Client: The target is a TrmB N-terminal domain-containing transcription regulator from unclassified Candidatus Bathyarchaeota: MLYVKRGSGFCMPLSKFEALVLMALAREGPLTITGIRRHTGISPSAVYTAVRGLRVKGLVVEEQEKEFPFRRFITATEKGLKVAGLLRDVEKLLQGG

The starting nanobody, numbered sequentially, is: EVQLVESGGGLVQPGGSLRLSCAASGFTFIYADMSWVRQAPGKGLEWVSYINWFDGTINYADSVKGRFTISRDNSKNTLYLQMNSLRAEDTASYYCARGRRSYYYLVVWGQGTLVTVSS

Predicted starting complex, target first:
């Protein structure tokens, strides 16, 4: 993960689970919580926590279907997609040369 | 304003080739999944091909596998469809679309470019 200077220190911009969830949303498009679990393999509580962190950072939004069954989808914002693309590019560089 | 402008259609003999282009503007092309769809005269829409923006995954309809190739040039905001070994049944208007494979996820469409495969 890239780090960002904040005041006089360094901090991690995203947790491991936040990155996994965000990349799943970038790849698959909008997903329900169940869909995120299926694509990431992480526990429901870890998914909820990661989604909340991503929402606070402005990287995802929650949208509800207007018709039955009124499912709630988590959707990457344009900022979220940009971050996911940068993470993918970092991963590519680390895997090869 | 979002715009998709297809070009490259025309009249071609069976067995011939054409390359379609789609110029995109008004949205962040590099973060968009893109598709080609077609409509034969008097018929419904048929999904042809899809390319995922994030990992580059490509899918084709069975009717075009091995003959058509989708590609994109993110530096030019352009989507391509190389069509080889064309058949009469490929005659259709071809549309560039932003979105995934299913009709329900195709949000924006171009004006189309006509491909006619005829002797």
């Amino acid at each position: 993960m890239l780090y960002v200077k904040r005041g006089s220190g360094f901090c991690m911009p995203l947790s491991k689970f936040e990155a996994l969830v965000l990349m799943a949303l970038a790849r698959e498009g909008p997903l329900t919580i169940t869909g995120i679990r299926r694509h990431t393999g992480i526990s429901p509580s870890a998914v909820y926590t990661a989604v909340r962190g991503l929402r606070v950072k402005g990287l995802v939004v929650e949208e509800q279907e207007k018709e039955f069954p009124f499912r709630r989808f988590i959707t990457a914002t344009e900022k979220g997609l940009k971050v996911a693309g940068l993470l993918r590019d970092v991963e590519k560089l680390l895997q090869g040369g | 304003e979002v715009q998709l402008v297809e070009s490259g259609g025309g009249l071609v003999q069976p067995g011939g080739s054409l390359r379609l282009s789609c110029a995109a503007s008004g949205f962040t092309f590099i973060y968009a999944d893109m598709s080609w769809v077609r409509q034969a005269p008097g018929k419904g829409l048929e999904w042809v091909s899809y390319i995922n923006w994030f990992d580059g995954t490509i899918n084709y309809a069975d009717s075009v596998k091995g003959r058509f190739t989708i590609s994109r040039d993110n530096s030019k905001n352009t989507l391509y469809l190389q069509m080889n070994s064309l058949r009469a049944e490929d005659t259709a208007s071809y549309y560039c679309a932003r979105g995934r494979r299913s009709y329900y996820y195709l949000v924006v469409w171009g004006q189309g470019t006509l491909v006619t495969v005829s002797s």

Consultant: Every structure and binding outcome here is computed rather than measured.

Client: Should W53->I be avoided?

Consultant: Yes, predicted binding drops sharply. In the template, our best design so far, W53 of CDR2 lies against the target's A26, L81 and G85, hydrogen-bonding to the A26 backbone and, through its own backbone, to R88. Isoleucine yields no reliable pose, probably because it cannot replace that broad ring.

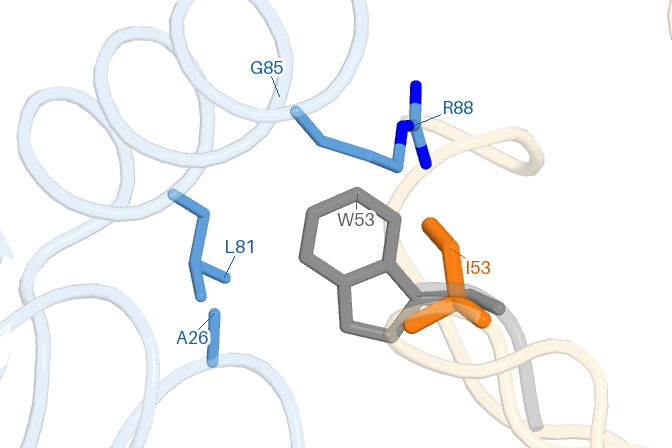
W53->I overlaid on the template's pose near A26, L81, G85 and R88, with the old side chain gray, the new orange and target residues blue. The close-ups each come from a single predicted structure, whose polar contacts are dashed; the discussion ignores those that don't recur across predictions.

Client: Is Y31->W, in CDR1, tolerated without loss of affinity?

Consultant: No, much predicted affinity is lost. Tyrosine rests on the target's helical L81 and K82. Tryptophan keeps both and adds E78, so the contacts don't explain the loss.

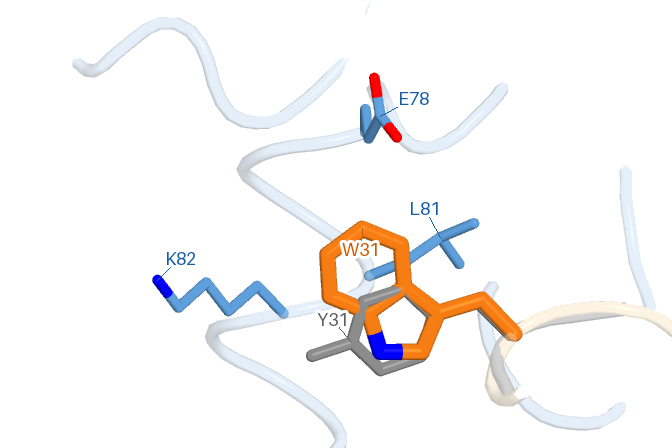
Y31->W beside target residues E78, L81 and K82.

Client: True or false: Y31->R would boost affinity for the target.

Consultant: False; predicted affinity falls steeply. Arginine still touches L81 and K82, but its positive charge may sit badly beside the lysine. Elsewhere, binder Y104 reaches target P30, while binder T57 loses its hydrogen bond to target R27.

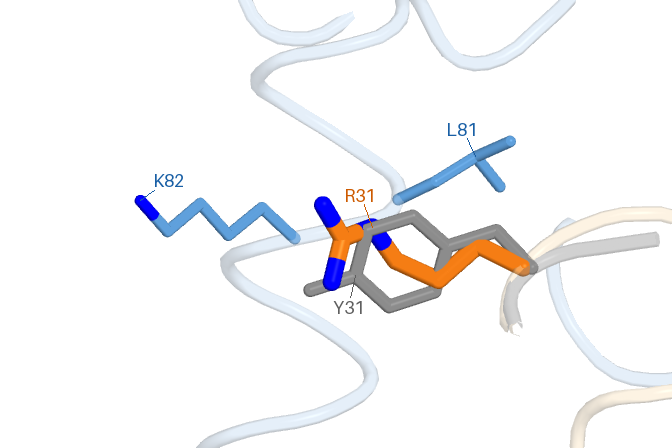
Y31->R beside target residues L81 and K82.

Client: Should Y31->H with T57->V be avoided?

Consultant: Yes, modelled binding drops. Histidine keeps the L81 and K82 contacts, but valine lacks the hydroxyl that bonded to target R27, and binder D55 stops packing against that arginine. Either edit could be responsible.

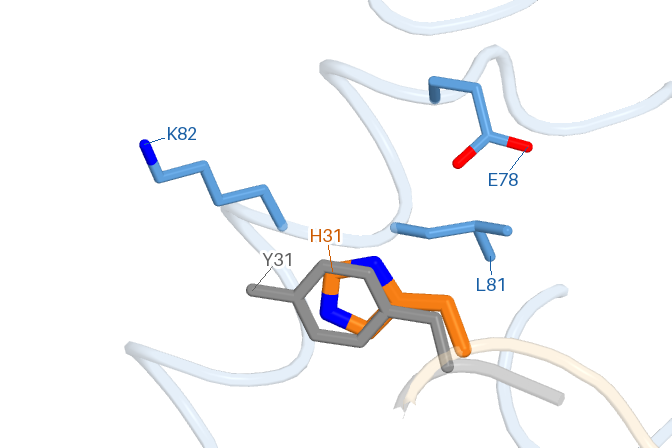
Y31->H beside target residues E78, L81 and K82.

Client: Is F54->L tolerated?

Consultant: No, predicted affinity suffers badly. F54 of CDR2 nestles among the target's M23, A26, R27, A84 and R88, its backbone bonding to R88. Leucine gives no dependable pose, suggesting that hydrophobicity alone is insufficient here.

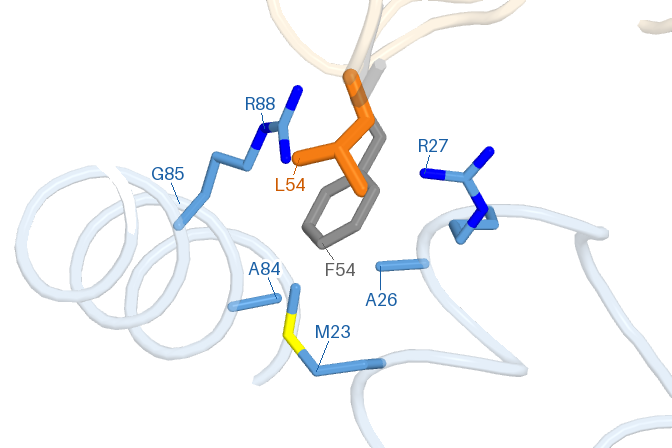
F54->L among target residues M23, A26, R27, A84, G85 and R88.

Client: True or false: T28->P with T57->Y would boost affinity.

Consultant: False; computed affinity goes far down. Proline touches target E78 but cannot donate the hydrogen bond that binder T28 did. Tyrosine loses T57's bond to R27, and D55's packing there goes too. Losing polar contacts on both sides plausibly hurts.

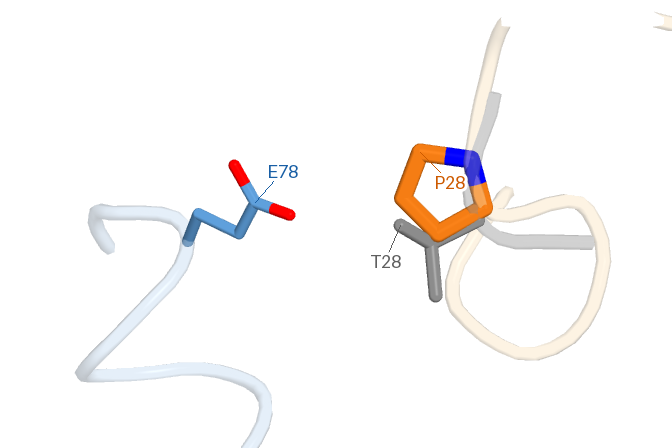
T28->P beside target residue E78.

Client: Should W53->M be avoided?

Consultant: Yes, predicted binding falls heavily, with no trustworthy pose. Flexible methionine presumably replaces neither tryptophan's flat surface against A26, L81 and G85 nor its hydrogen-bond donor.

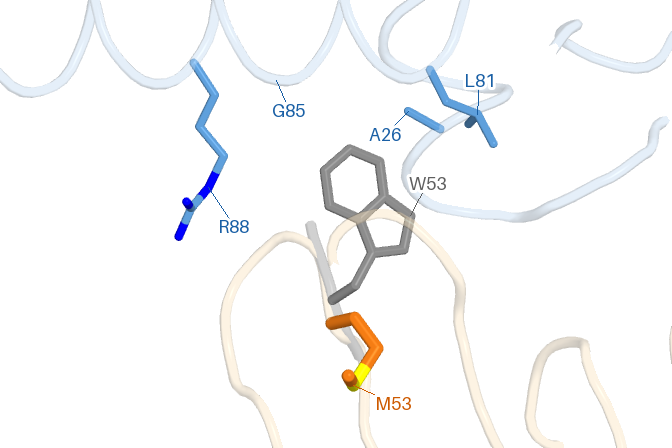
W53->M near target residues A26, L81, G85 and R88.

Client: Are Y31->D, D55->E and R100->K tolerated together?

Consultant: No, the predicted loss is large, and the variant has no convincing pose. In the template, D55 forms a salt bridge with target R27, and R100 of CDR3 forms one with target E28. Those charges survive with altered geometry, while Y31's ring disappears; the effects can't be separated.

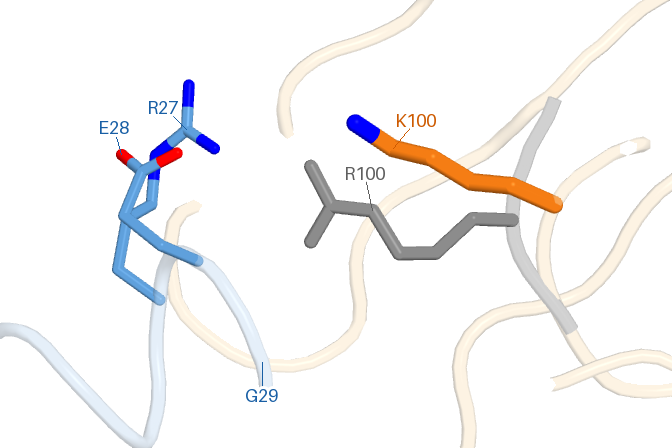
R100->K overlaid on the template's pose near target residues R27, E28 and G29.

Client: True or false: Y50->E would boost affinity.

Consultant: True, predicted affinity goes up. Neither residue at this CDR2 position steadily touches the target, but Y103 of CDR3 now settles against the target's loop residues G29 and P30, so the benefit may be indirect. This variant becomes the template.

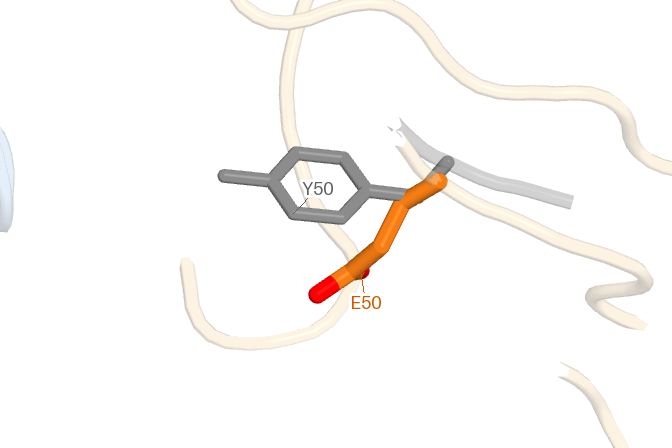
Y50->E, with no target residue close enough to draw.

Client: Should the combination of T28->S, Y31->N and T57->Y be avoided?

Consultant: Yes, modelled binding drops sharply and no reliable pose emerges. Serine could in principle keep the bond to E78, but asparagine offers L81 little nonpolar surface, and tyrosine is much bulkier than the threonine bonding to R27. No single edit can be blamed.

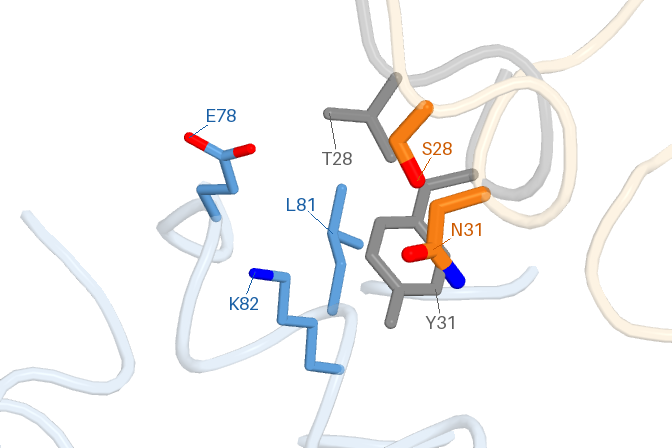
Y31->N and T28->S beside target residues E78, L81 and K82.

Client: Is F54->L with R100->I tolerated?

Consultant: No, predicted affinity plunges, leaving no credible pose. In this template R100 hydrogen-bonds to the backbone of target R27 and E28, which isoleucine's side chain cannot do. F54->L was already damaging alone, so the cost of R100->I is unclear.

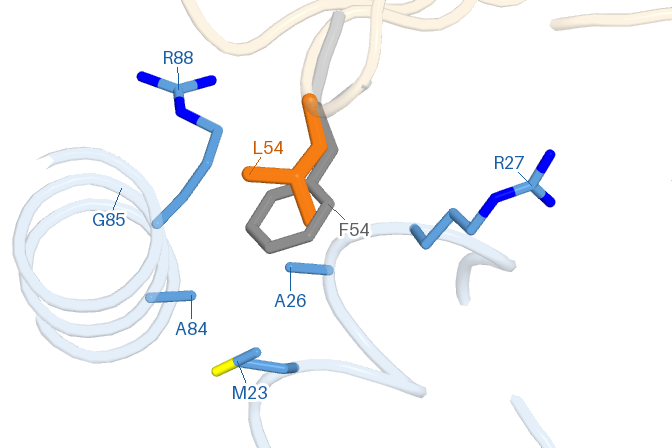
F54->L overlaid on the template's pose among target residues M23, A26, R27, A84, G85 and R88.

Client: True or false: Y31->L would boost affinity.

Consultant: False; predicted affinity stays about level. Leucine preserves the packing on L81 and K82, although W53's backbone bond to R88 disappears. An aromatic ring thus seems optional here. The template keeps Y31.

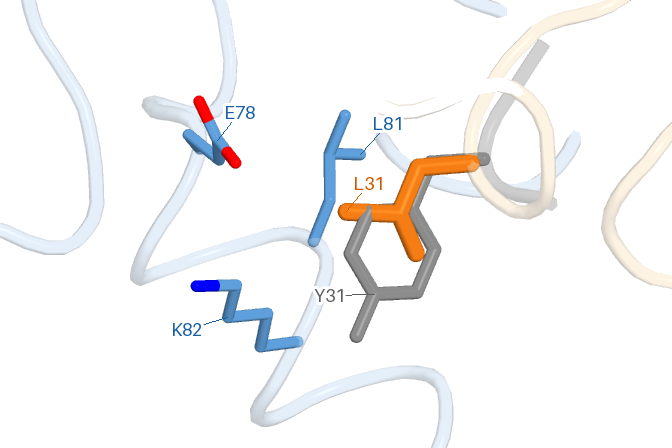
Y31->L beside target residues E78, L81 and K82.

Client: Should W53->L with D55->Q and T57->Q be avoided?

Consultant: Yes, expected binding is far weaker, and the pose is uncertain. Glutamine removes the charge that paired D55 with R27 and lengthens R27's other partner at 57. Losing W53's ring might suffice, given the isoleucine and methionine results.

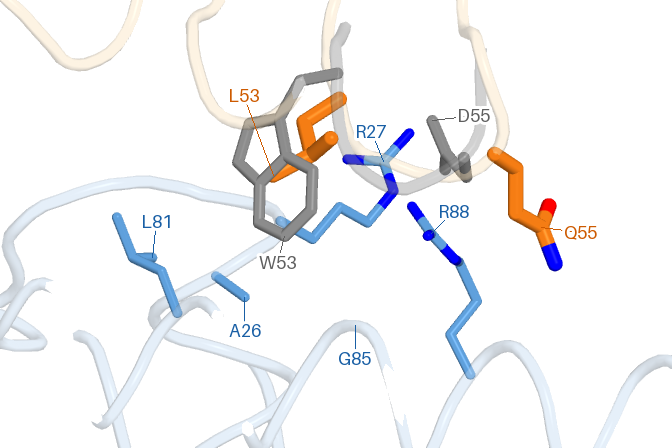
W53->L and D55->Q overlaid on the template's pose near target residues A26, R27, L81, G85 and R88.

Client: Are D33->H, Y103->Q and V107->T tolerated together?

Consultant: Yes, and predicted affinity even improves. D33 of CDR1 only grazed target R27, whereas histidine hydrogen-bonds to the backbone of A26 and R27. Q103 keeps P30 but releases E28 and G29, and position 107 has no steady contact either way. R100 regains its salt bridge to E28, while D55 and T57 lose their bonds to R27. Histidine's bonds are an appealing explanation, though no variant isolates them. All three edits join the template.

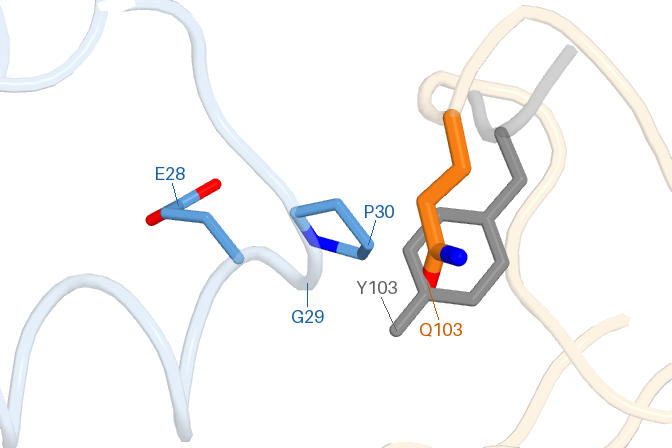
Y103->Q beside target residues E28, G29 and P30.

Client: True or false: Y31->F with D55->G would boost affinity.

Consultant: False; computed affinity goes far down, with no dependable pose. Phenylalanine removes only a hydroxyl from the ring on L81 and K82, and D55 now merely brushes R27, so contacts explain little. Glycine might loosen the loop carrying W53 and F54.

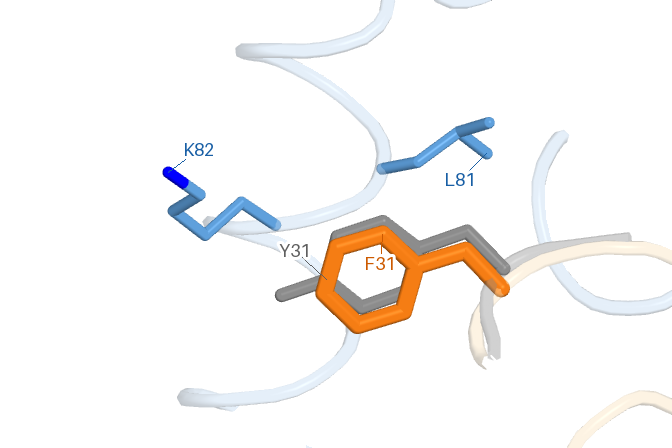
Y31->F overlaid on the template's pose beside target residues L81 and K82.

Client: Should F54->W be avoided?

Consultant: Yes, predicted binding drops a long way. Tryptophan keeps phenylalanine's contacts, but neighbouring W53 gives up L81 and leans on R88. The larger ring may displace its neighbour; with leucine also faring badly, the site appears selective for shape.

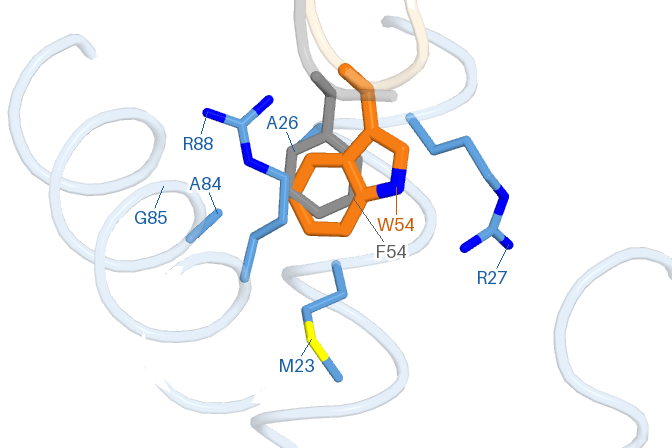
F54->W among target residues M23, A26, R27, A84, G85 and R88.

Client: Is Y105->K with L106->V tolerated?

Consultant: Yes, and modelled affinity improves. Neither CDR3 position steadily contacts the target before or after, and binder Y104 actually loses its packing on target R71 and F73. The contacts don't account for the gain. Both edits enter the template.

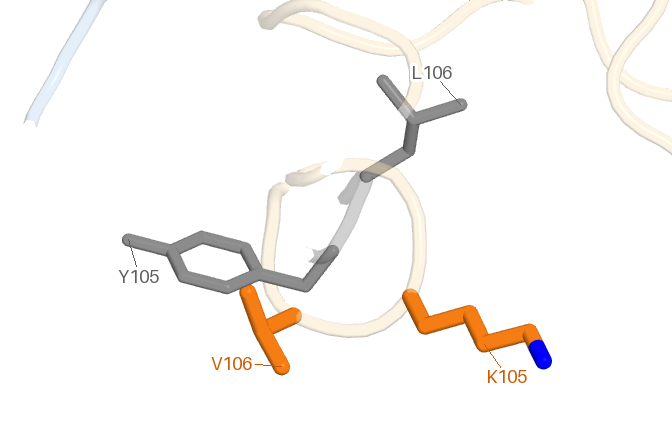
Y105->K and L106->V, with no target residue close enough to draw.

Client: True or false: Y31->D, W53->D and R100->Q together would boost affinity.

Consultant: False; predicted affinity collapses, and no reliable pose remains. Two rings that cover L81 become small charged groups, and glutamine cannot keep the salt bridge to E28. Each could contribute.

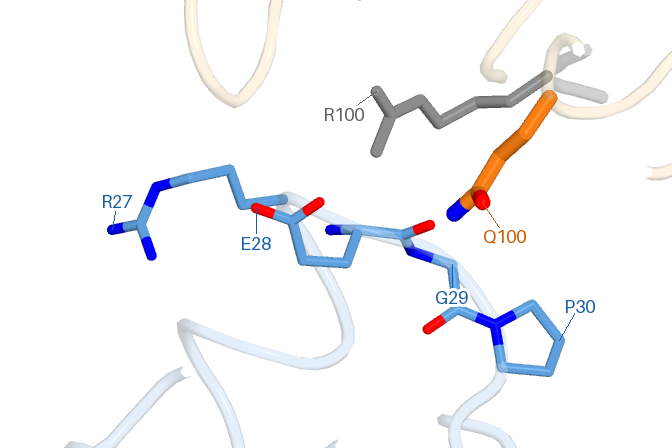
R100->Q overlaid on the template's pose near target residues R27, E28, G29 and P30.

Client: Should W53->Y be avoided?

Consultant: Yes, predicted binding drops, though a pose survives. Tyrosine packs on L81, G85 and R88 and bonds to the L81 and G85 backbone, but leaves A26. Binder Y31 shifts from L81 to G85 and L86, and binder R98 pairs with E78, while T28 loses its bond to E78 and H33 its bond to R27. A smaller ring apparently holds the site in a less favorable arrangement.

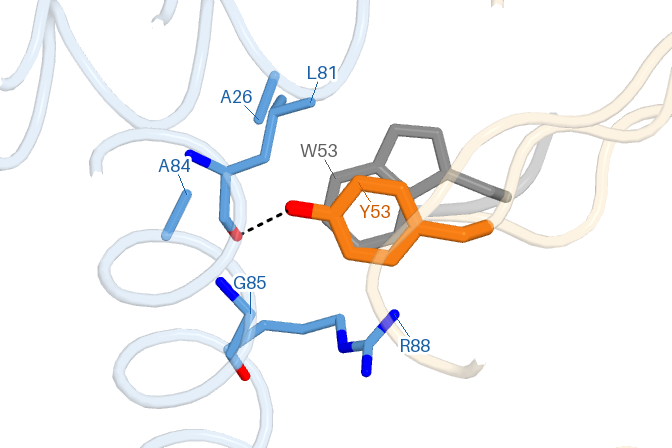
W53->Y among target residues A26, L81, A84, G85 and R88.

Client: Which design is best overall?

Consultant: The template carrying D33->H, Y50->E, Y103->Q, Y105->K, L106->V and V107->T has a confidently modelled interface and far better predicted binding than the start: EVQLVESGGGLVQPGGSLRLSCAASGFTFIYAHMSWVRQAPGKGLEWVSEINWFDGTINYADSVKGRFTISRDNSKNTLYLQMNSLRAEDTASYYCARGRRSQYKVTVWGQGTLVTVSS

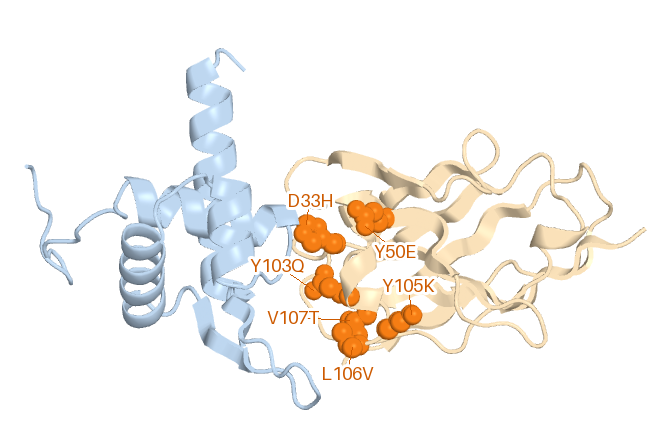
The final complex, target pale blue and binder pale orange, with side chains that differ from the start as orange spheres.

Client: What does this target want from a binder?

Consultant: The predictions favor tryptophan at binder position 53 and phenylalanine at 54, covering the helical surface around the target's M23, A26, R27, L81, A84, G85 and R88. Position 31 suits tyrosine or leucine against L81 and K82. Around this core, the best design uses T28 to hydrogen-bond to target E78, H33 and N52 to bond to the backbone around target R27, and R100 to pair with target E28, though none was tested alone.

The predictions disfavor aliphatic replacements at 53 or 54, tyrosine at 53, tryptophan at 54, and tryptophan or arginine at 31. Extra contacts alone don't guarantee improvement: the predicted gains all came from keeping the core residues and editing positions around them, several of which make no steady contact with the target.